Tuning an antibody Fv against a BsuPI domain

A phenylalanine, set in a loop with methionines close on either side, is the landmark of this site. The target is an intracellular proteinase inhibitor BsuPI domain-containing protein from Bacillaceae. Nothing here has been assayed: the structures and all effects on binding are a model's predictions.

Target sequence: MGLEAKLTYSESGPDSVMLHFVVENNSDASEMVTFRSGQRYDYILYRDGVRIEQFSEGKMFTMIYEEIMVEPGQELSFDIPLKDLQPGRHKVIVWLADSAWPGVRDRLEFDI

Starting Fv: VH: EVTLKESGPALVKPTQTLTLTCTFSGFSLSTPGMGVGWIRQPPGKALEWLANILYNDEKPYNPSLKNRLTISKDTSKNQVVLTMTNMDPVDTATYYCARLSLSYSMVWGQGTMVTVSS VL: DIQMTQSPSSLSASVGDRVTITCLASEDISRLLAWYQQKPGKAPKLLIYAAKKLQSGVPSRFSGSGSGTDYTLTISSLQPEDFATYYCQQYYEYPLTFGGGTKVEIK

Folding the sequences together gives this model.
């Protein structure tokens, strides 16, 4: 249904990963994404079942406004660094910062 | 046409309070999405953001200077005022005001040089 | 706070040269990056916003690219009037932060 999210990752160091959050238009229609601030995405990170952080917590994004038309087969992509990770089983849930698209989210688990 | 002009003293003494006024035309701070910011540049050095004031009265400050800065607006006069306390010779710089918008359409004033010296 | 690291700090080039200036952000700024040109004694002038969008009235020899943390300003064929200092600036989050500048000198 319109926009779909896919989350993958790559190792970027012994204590770090780079998340690859891709939002793809798999429909035949153009779809609009609206950003009402500098924020593009958010995430919650857990380690061994314990909530470690939420990306947006403590940040003051600028009040910019942007509408992006995503044509069929096009995508938006975001590279999200996670650094200084402690050993353990991590889970991260990532979502698009557009409340009109609440289903554009994904999760993954990885070990450090 | 959007224009901005900075005014205030060219010379202040250490410990004094600097007050700068930005007078602008071609837009209104009551218009949603509009803002005015202050940026300074010491001679021969890089630009440093100081503070913004937005149409909704949000006032982000540079955290390294927040205890010294106060920004306010008078929408009816098309003016923004920046006050900076406890001036020091290291604060010698050209001070700019600039209009910012939701689409990041930015227009700068000409700047005003402020020298802090005994 | 997001640190902006700009390189090189200065360069000399000939008219007609392709010039590339880089700006590295300490965190993802999602292409919310502007490039300014500043000539001596003048206020900065916006060249590029949103990493790659050219401001009205700016010559097409200026272009921007990049994503995530790595961004580039390119002047495809340097002109005598391009002697200036160039700054990048992120507007993703507060505090707004600038790169240290790149002084471009024409040989």
């Amino acid at each position: 249904m319109g926009l779909e999210a896919k989350l993958t990752y790559s190792e970027s160091g012994p204590d770090s990963v780079m998340l690859h959050f891709v939002v793809e238009n798999n429909s035949d229609a153009s779809e609009m994404v609206t950003f009402r601030s500098g924020q593009r995405y958010d995430y919650i990170l857990y380690r061994d079942g314990v909530r470690i952080e939420q990306f947006s917590e403590g940040k003051m994004f600028t009040m910019i406004y942007e509408e992006i038309m995503v044509e069929p087969g096009q995508e938006l992509s975001f590279d999200i660094p996670l650094k200084d990770l402690q050993p353990g089983r991590h889970k991260v849930i990532v979502w698009l910062a557009d409340s009109a698209w609440p289903g554009v989210r994904d999760r993954l688990e990885f070990d450090i | 046409e959007v224009t901005l002009k900075e005014s205030g003293p060219a010379l202040v003494k250490p410990t004094q309070t600097l007050t700068l006024t930005c007078t602008f035309s071609g837009f209104s701070l009551s218009t949603p999405g509009m803002g005015v910011g202050w940026i300074r540049q010491p001679p021969g050095k890089a630009l440093e953001w100081l503070a913004n004031i937005l149409y909704n009265d949000e006032k982000p400050y540079n955290p390294s200077l927040k205890n010294r800065l106060t920004i306010s607006k008078d929408t009816s006069k098309n003016q923004v005022v920046l006050t900076m306390t406890n001036m020091d010779p290291v604060d010698t710089a050209t001070y700019y005001c600039a209009r910012l918008s939701l689409s990041y359409s930015m227009v700068w004033g000409q700047g005003t040089m402020v020298t802090v010296s005994s | 706070d997001i640190q902006m690291t700009q390189s090189p700090s200065s360069l000399s080039a000939s008219v007609g040269d392709r010039v590339t200036i880089t700006c590295l952000a300490s965190e993802d700024i999602s292409r919310l990056l502007a490039w300014y040109q500043q000539k001596p004694g003048k206020a900065p002038k916006l060249l590029i916003y949103a990493a790659k969008k050219l401001q009205s009235g700016v010559p097409s020899r200026f272009s921007g690219s990049g994503s995530g943390t790595d961004y580039t300003l390119t002047i495809s064929s340097l002109q005598p009037e391009d002697f200036a200092t160039y700054y990048c600036q992120q507007y993703y989050e507060y505090p707004l932060t600038f790169g240290g500048g790149t002084k471009v000198e024409i040989k």

Numbering is sequential along each chain. Binder residues are marked heavy or light, and the rest belong to the target. At the start, CDR-L3 lies against the landmark, F61, and makes backbone hydrogen bonds with M60 and T62. The heavy chain covers M63 and Y65, while CDR-L1 faces G38, R40 and Y41. Each step is compared with the parent sequence, the best design up to that point.

Step 1. Light L32Q is a predicted loss and is dropped. In CDR-L1, leucine rests against G38, R40 and I64. Glutamine adds a hydrogen bond to the G38 backbone but lets go of R40, and the new bond probably does not repay the cost of burying a polar amide.

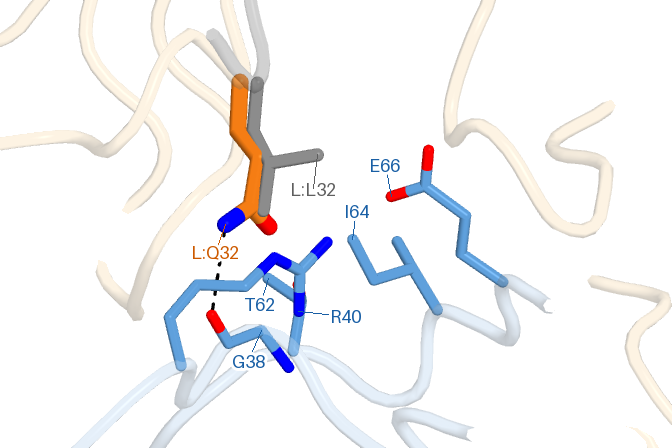
Light L32Q near G38, R40 and I64, with the old side chain gray, the new one orange and target residues blue. Only one of the repeated predictions is pictured each time, with dashes for its possible hydrogen bonds; a bond that most other predictions lack is treated as absent in the text.

Step 2. Heavy L54F scores level with the parent sequence, which stands. Both side chains reach M63 from CDR-H2, and heavy E58 now touches it too. A larger hydrophobic group seems to offer this methionine nothing that leucine lacks.

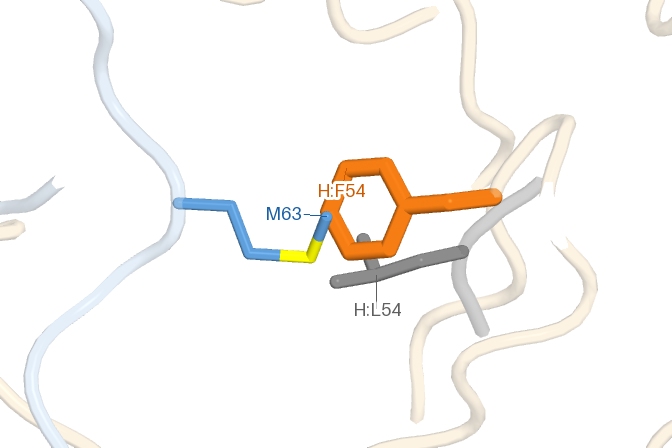
Heavy L54F beside target M63.

Step 3. Light S30E leaves computed binding about the same and is not kept. This CDR-L1 serine touches R40, and glutamate extends to F78 as well. No salt bridge with the arginine appears: neighboring opposite charges do not always pair.

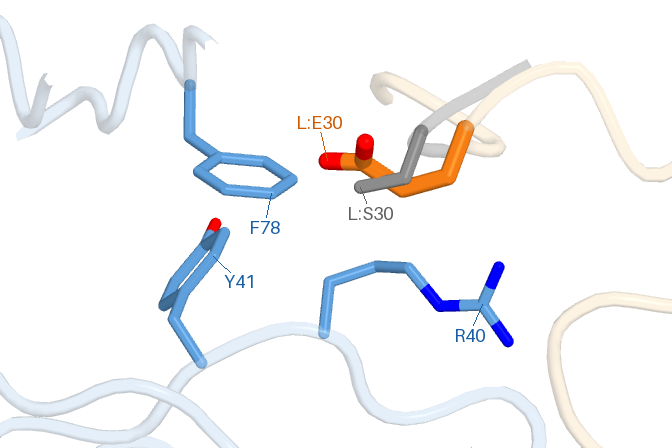
Light S30E with target R40, Y41 and F78.

Step 4. Light Y92D/E93N is a large predicted loss and is discarded. In the parent CDR-L3, light Y92 contacts G38 and F61 and bonds to the T62 backbone, while light E93 pairs with K59 and touches F61. The variant cannot be placed reliably. Smaller polar residues may cover F61 poorly, but the two mutations cannot be separated.

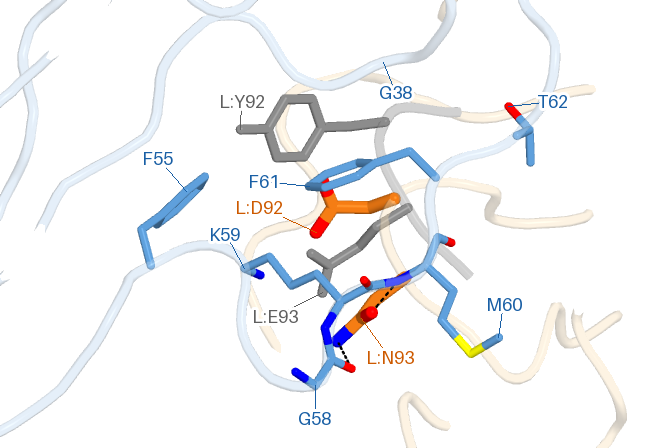
Light Y92D/E93N with target G38, K59, F61 and T62.

Step 5. With light E93K, computed binding goes down sharply, so glutamate stays. Lysine still lies against F61, but the salt bridge to K59 disappears, as does a second one from light E27. Repulsion between the new lysine and K59 is a likely cause.

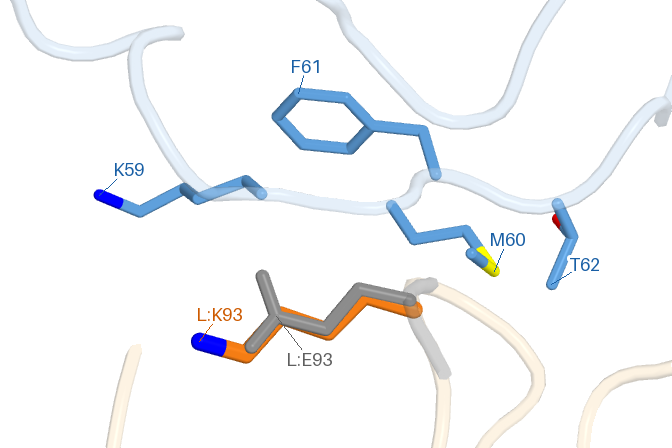
Light E93K beside target K59 and F61.

Step 6. Light R31Q/Y92W/Y94R scores far below the parent sequence and is dropped. Light R31 only grazes S77, whereas the two tyrosines flank F61 and bond to its neighbors through their backbones. The variant has no dependable modelled position, so disruption of this CDR-L3 pair is plausible but unproven.

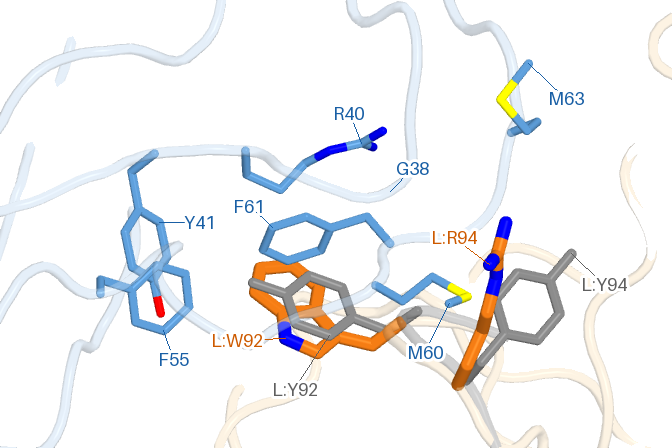
Light Y92W/Y94R laid onto the parent's pose, near target G38, M60 and F61.

Step 7. Heavy E58K/L102I with light E93D makes a much poorer predicted binder, and none is retained. In the parent sequence, heavy L102 in CDR-H3 contacts M63 and Y65 and bonds to the Y65 backbone, heavy E58 skims M63, and light E93 pairs with K59. The variant's placement is too uncertain for contacts to explain the loss.

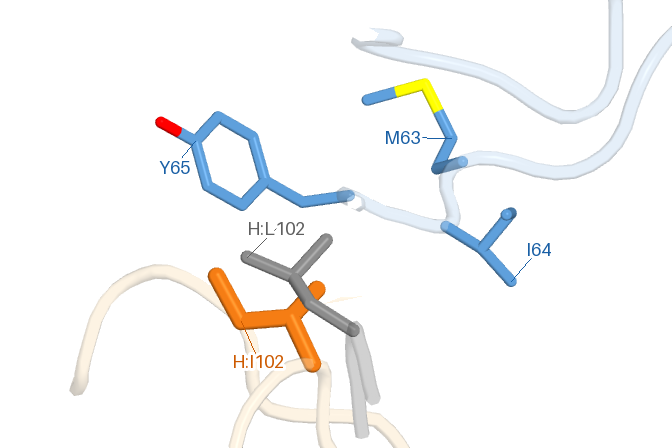
Heavy L102I laid onto the parent's pose, with target M63, I64 and Y65.

Step 8. Heavy Y55K with light E93D brings a large predicted loss and is set aside. Heavy Y55 in CDR-H2 brushes M63, and lysine finds no stable partner. At light 93, aspartate bonds to the M60 backbone in place of the K59 and F61 contacts. It may be one carbon too short, though the heavy mutation could also contribute.

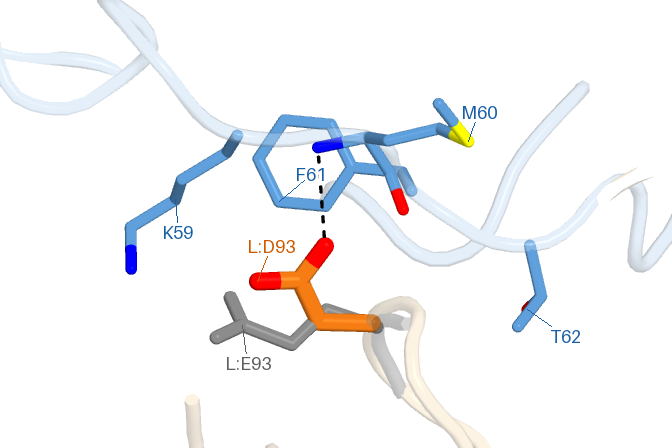
Light E93D with target K59, M60 and F61.

Step 9. Heavy L102N with light D28Y/Y94F is a predicted gain and becomes the parent sequence. Heavy N102 and light F94 preserve their predecessors' contacts, including the backbone bonds. Light Y28 in CDR-L1 trades a hydrogen bond to Y41 for packing against the strand residues M18, D79 and P81. That new surface is an attractive explanation, but no mutation is tested alone.

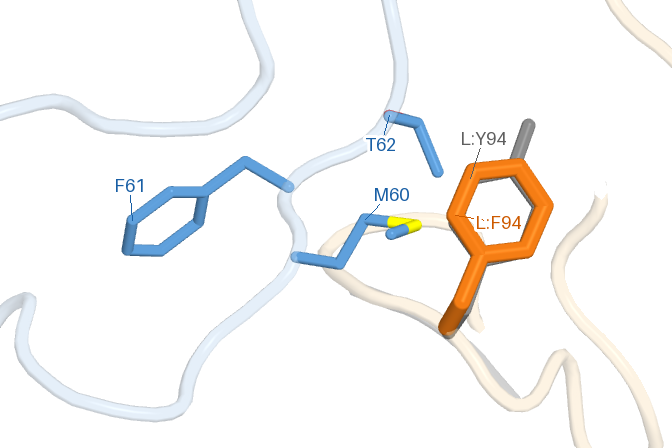
Light Y94F against target M60, F61 and T62.

Step 10. Heavy S101R/N102D with light Y28F sends computed binding far down and is rejected. Heavy R101 has no lasting contact where serine grazed I64. Heavy D102 touches I64 but loses M63 and Y65, backbone bond included. Light F28 shifts from the M18 patch to R40, Y41 and F78. Either loop's rearrangement could be responsible.

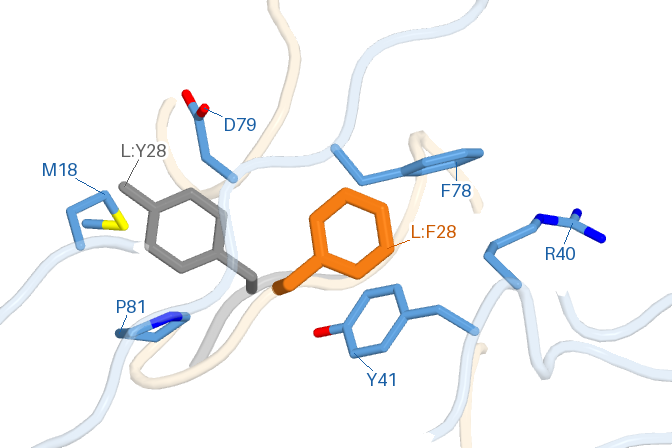
Light Y28F among target M18, R40, Y41, F78, D79 and P81.

Step 11. Heavy E58Q with light E93Y scores above the parent sequence, and both are carried forward. Heavy Q58 reaches M60, where glutamate had no consistent partner. Light Y93 lies along K59 and F61, although both salt bridges to K59 vanish. Those ion pairs are thus dispensable in the model, perhaps because a ring can pack against the lysine's hydrocarbon stem; either mutation may supply the gain.

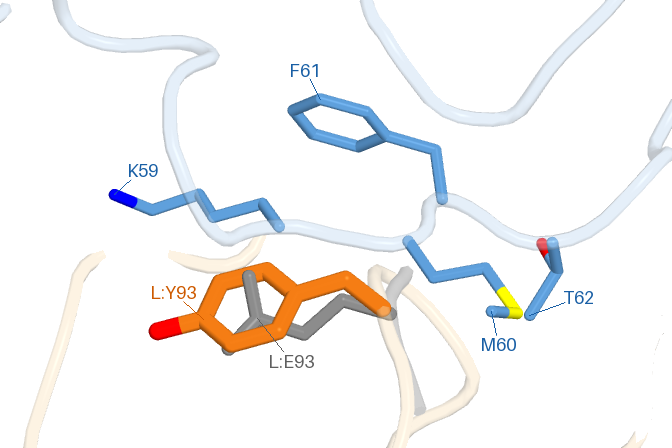
Light E93Y beside target K59 and F61.

Step 12. Heavy Y55P makes no real difference to computed binding and is not adopted. Proline maintains the M63 contact and heavy N56 joins it, while heavy N102 loses a contact it has by now made with I64. The aromatic ring appears unnecessary here.

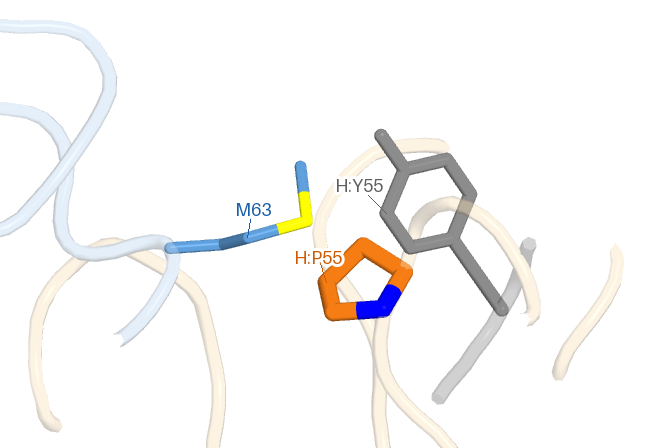
Heavy Y55P next to target M63.

Step 13. Light Y93R is a poorer predicted binder, so tyrosine remains. Arginine still touches K59 and F61, but heavy Q58 leaves M60 and light Y92 leaves target F55. As in step 5, a positive charge beside K59 seems unwelcome.

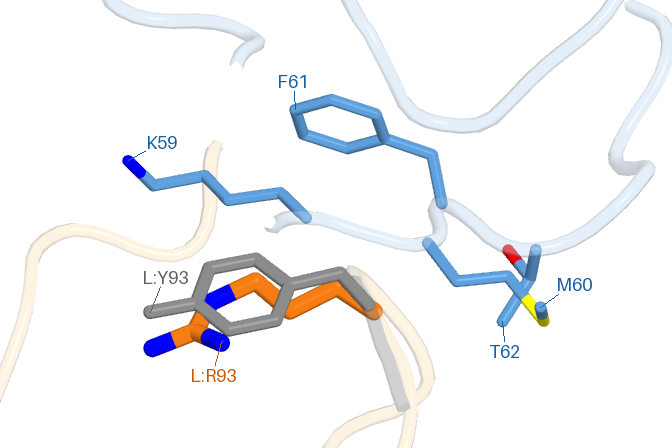
Light Y93R with target K59, M60 and F61.

Step 14. Heavy N102F with light F94W scores below the parent sequence and is dropped. Both backbone bonds survive, yet heavy F102 loses I64, light W94 loses F61, and heavy Q58 loses M60. The bulkier rings may fit the target loop less closely, though their separate effects are unknown.

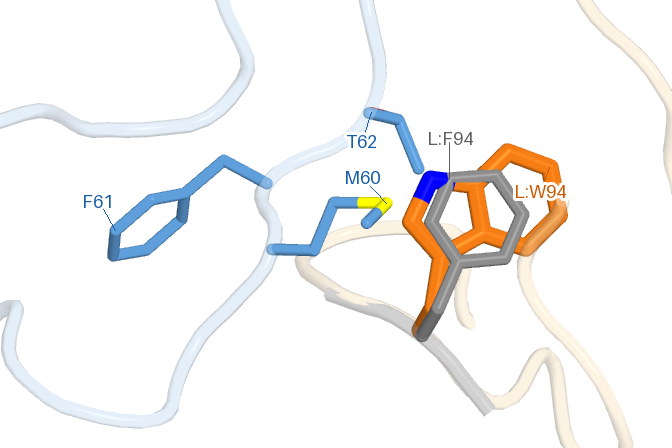
Light F94W with target M60, F61 and T62.

Step 15. Computed binding goes down with heavy P60R/N102R, and the parent sequence stands. At heavy 60 in CDR-H2, arginine touches target M60 as proline did. Heavy R102 holds Y65 but not I64. Heavy Q58 also slips off M60 and light Y28 off D79, suggesting a disturbance beyond the mutated sites.

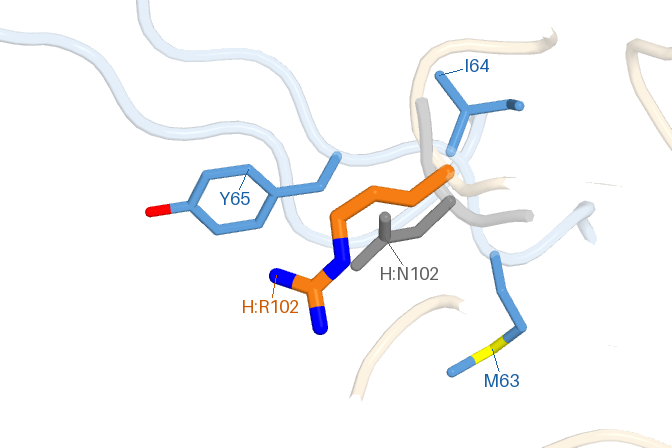
Heavy N102R near target M63, I64 and Y65.

Step 16. Heavy Y55F with light Y92R is a large predicted loss and is discarded. Heavy F55 still meets M63. Light R92 keeps the T62 bond and adds one to the G38 backbone, but gives up target F55 and F61. Heavy Q58 and heavy N102 lose M60 and I64, respectively. Since heavy 55 tolerates even proline, lost aromatic packing at light 92 is the likelier cause.

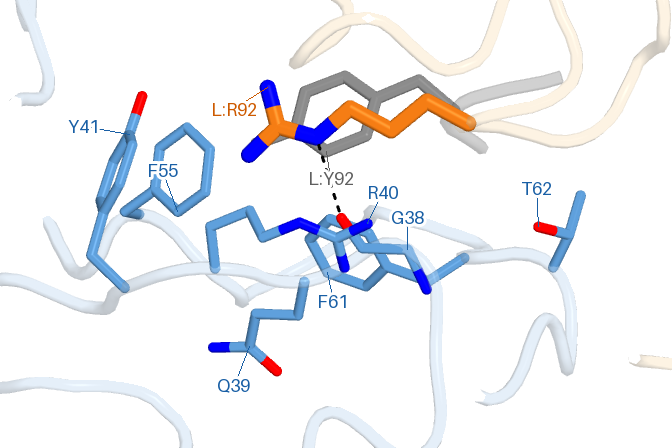
Light Y92R among target G38, F55, F61 and T62.

Step 17. Heavy N102R alone scores about level with the parent sequence and is not kept. The I64 contact goes, while the packing and backbone bond with Y65 persist. This suggests that the loss in step 15 comes from heavy P60R, alone or in combination, perhaps because proline's rigidity supports CDR-H2.

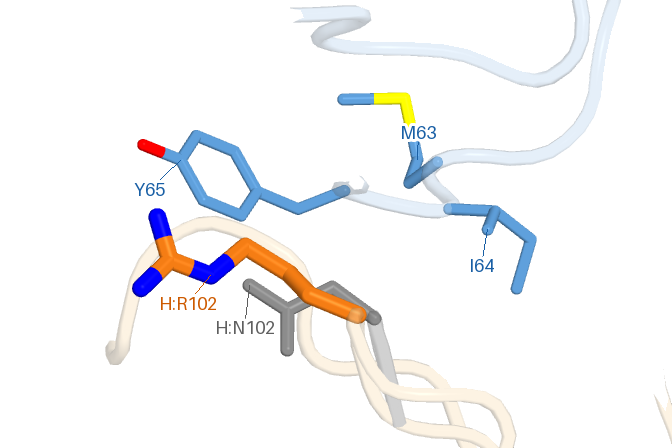
Heavy N102R with target M63, I64 and Y65.

Step 18. With light S30Y, computed binding goes up, and the mutation is kept. Serine only skims R40 and Y41. Tyrosine packs against both and against F78, and hydrogen-bonds to Y41 and the D79 backbone. Glutamate also reaches F78 in step 3, on an earlier parent and without benefit, so the gain probably reflects a broad ring combined with a well-placed hydroxyl.

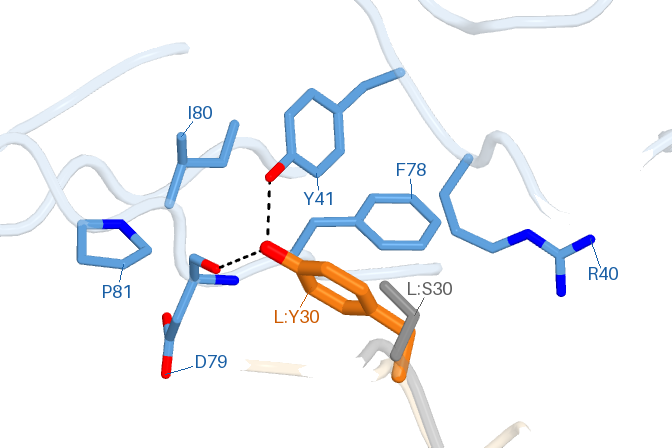
Light S30Y with target R40, Y41, F78 and D79.

The best design carries heavy E58Q/L102N and light D28Y/S30Y/E93Y/Y94F, and is a far better predicted binder than the start.

Final Fv: VH: EVTLKESGPALVKPTQTLTLTCTFSGFSLSTPGMGVGWIRQPPGKALEWLANILYNDQKPYNPSLKNRLTISKDTSKNQVVLTMTNMDPVDTATYYCARLSNSYSMVWGQGTMVTVSS VL: DIQMTQSPSSLSASVGDRVTITCLASEYIYRLLAWYQQKPGKAPKLLIYAAKKLQSGVPSRFSGSGSGTDYTLTISSLQPEDFATYYCQQYYYFPLTFGGGTKVEIK

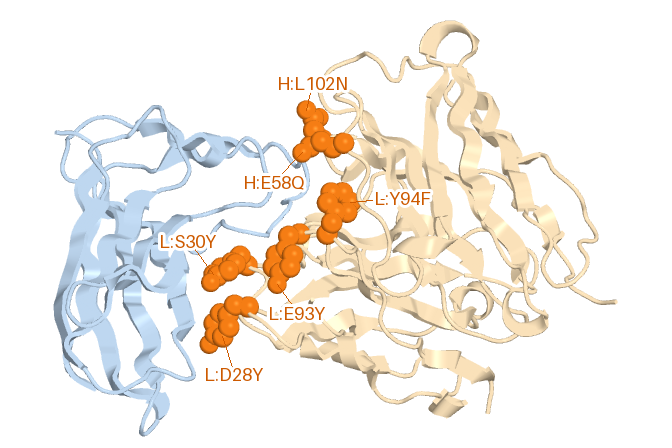
The whole final complex, with the target pale blue, the binder pale orange and side chains that differ from the start as orange spheres.

What does this target want? The predictions favor aromatic side chains over a framework of backbone hydrogen bonds, which join light 94 to M60, light 92 to T62 and heavy 102 to Y65. Light Y92, Y93 and F94 surround F61, while light Y91 and heavy Y104 cover I64. In CDR-L1, tyrosines at light 28 and 30 extend the interface onto the strands, with only light Y30 shown to help on its own. Leucine suits light 32 better than glutamine.

On the heavy chain, the favored design meets target M60 with glutamine at 58 and proline at 60. Heavy 54, 55 and 102 tolerate some variation where contact with M63 or Y65 survives. The predictions argue against positive charge at light 93 and, less directly because the mutations come in groups, against charged replacements for light Y92, tryptophan or arginine at light 94, and arginine at heavy 60.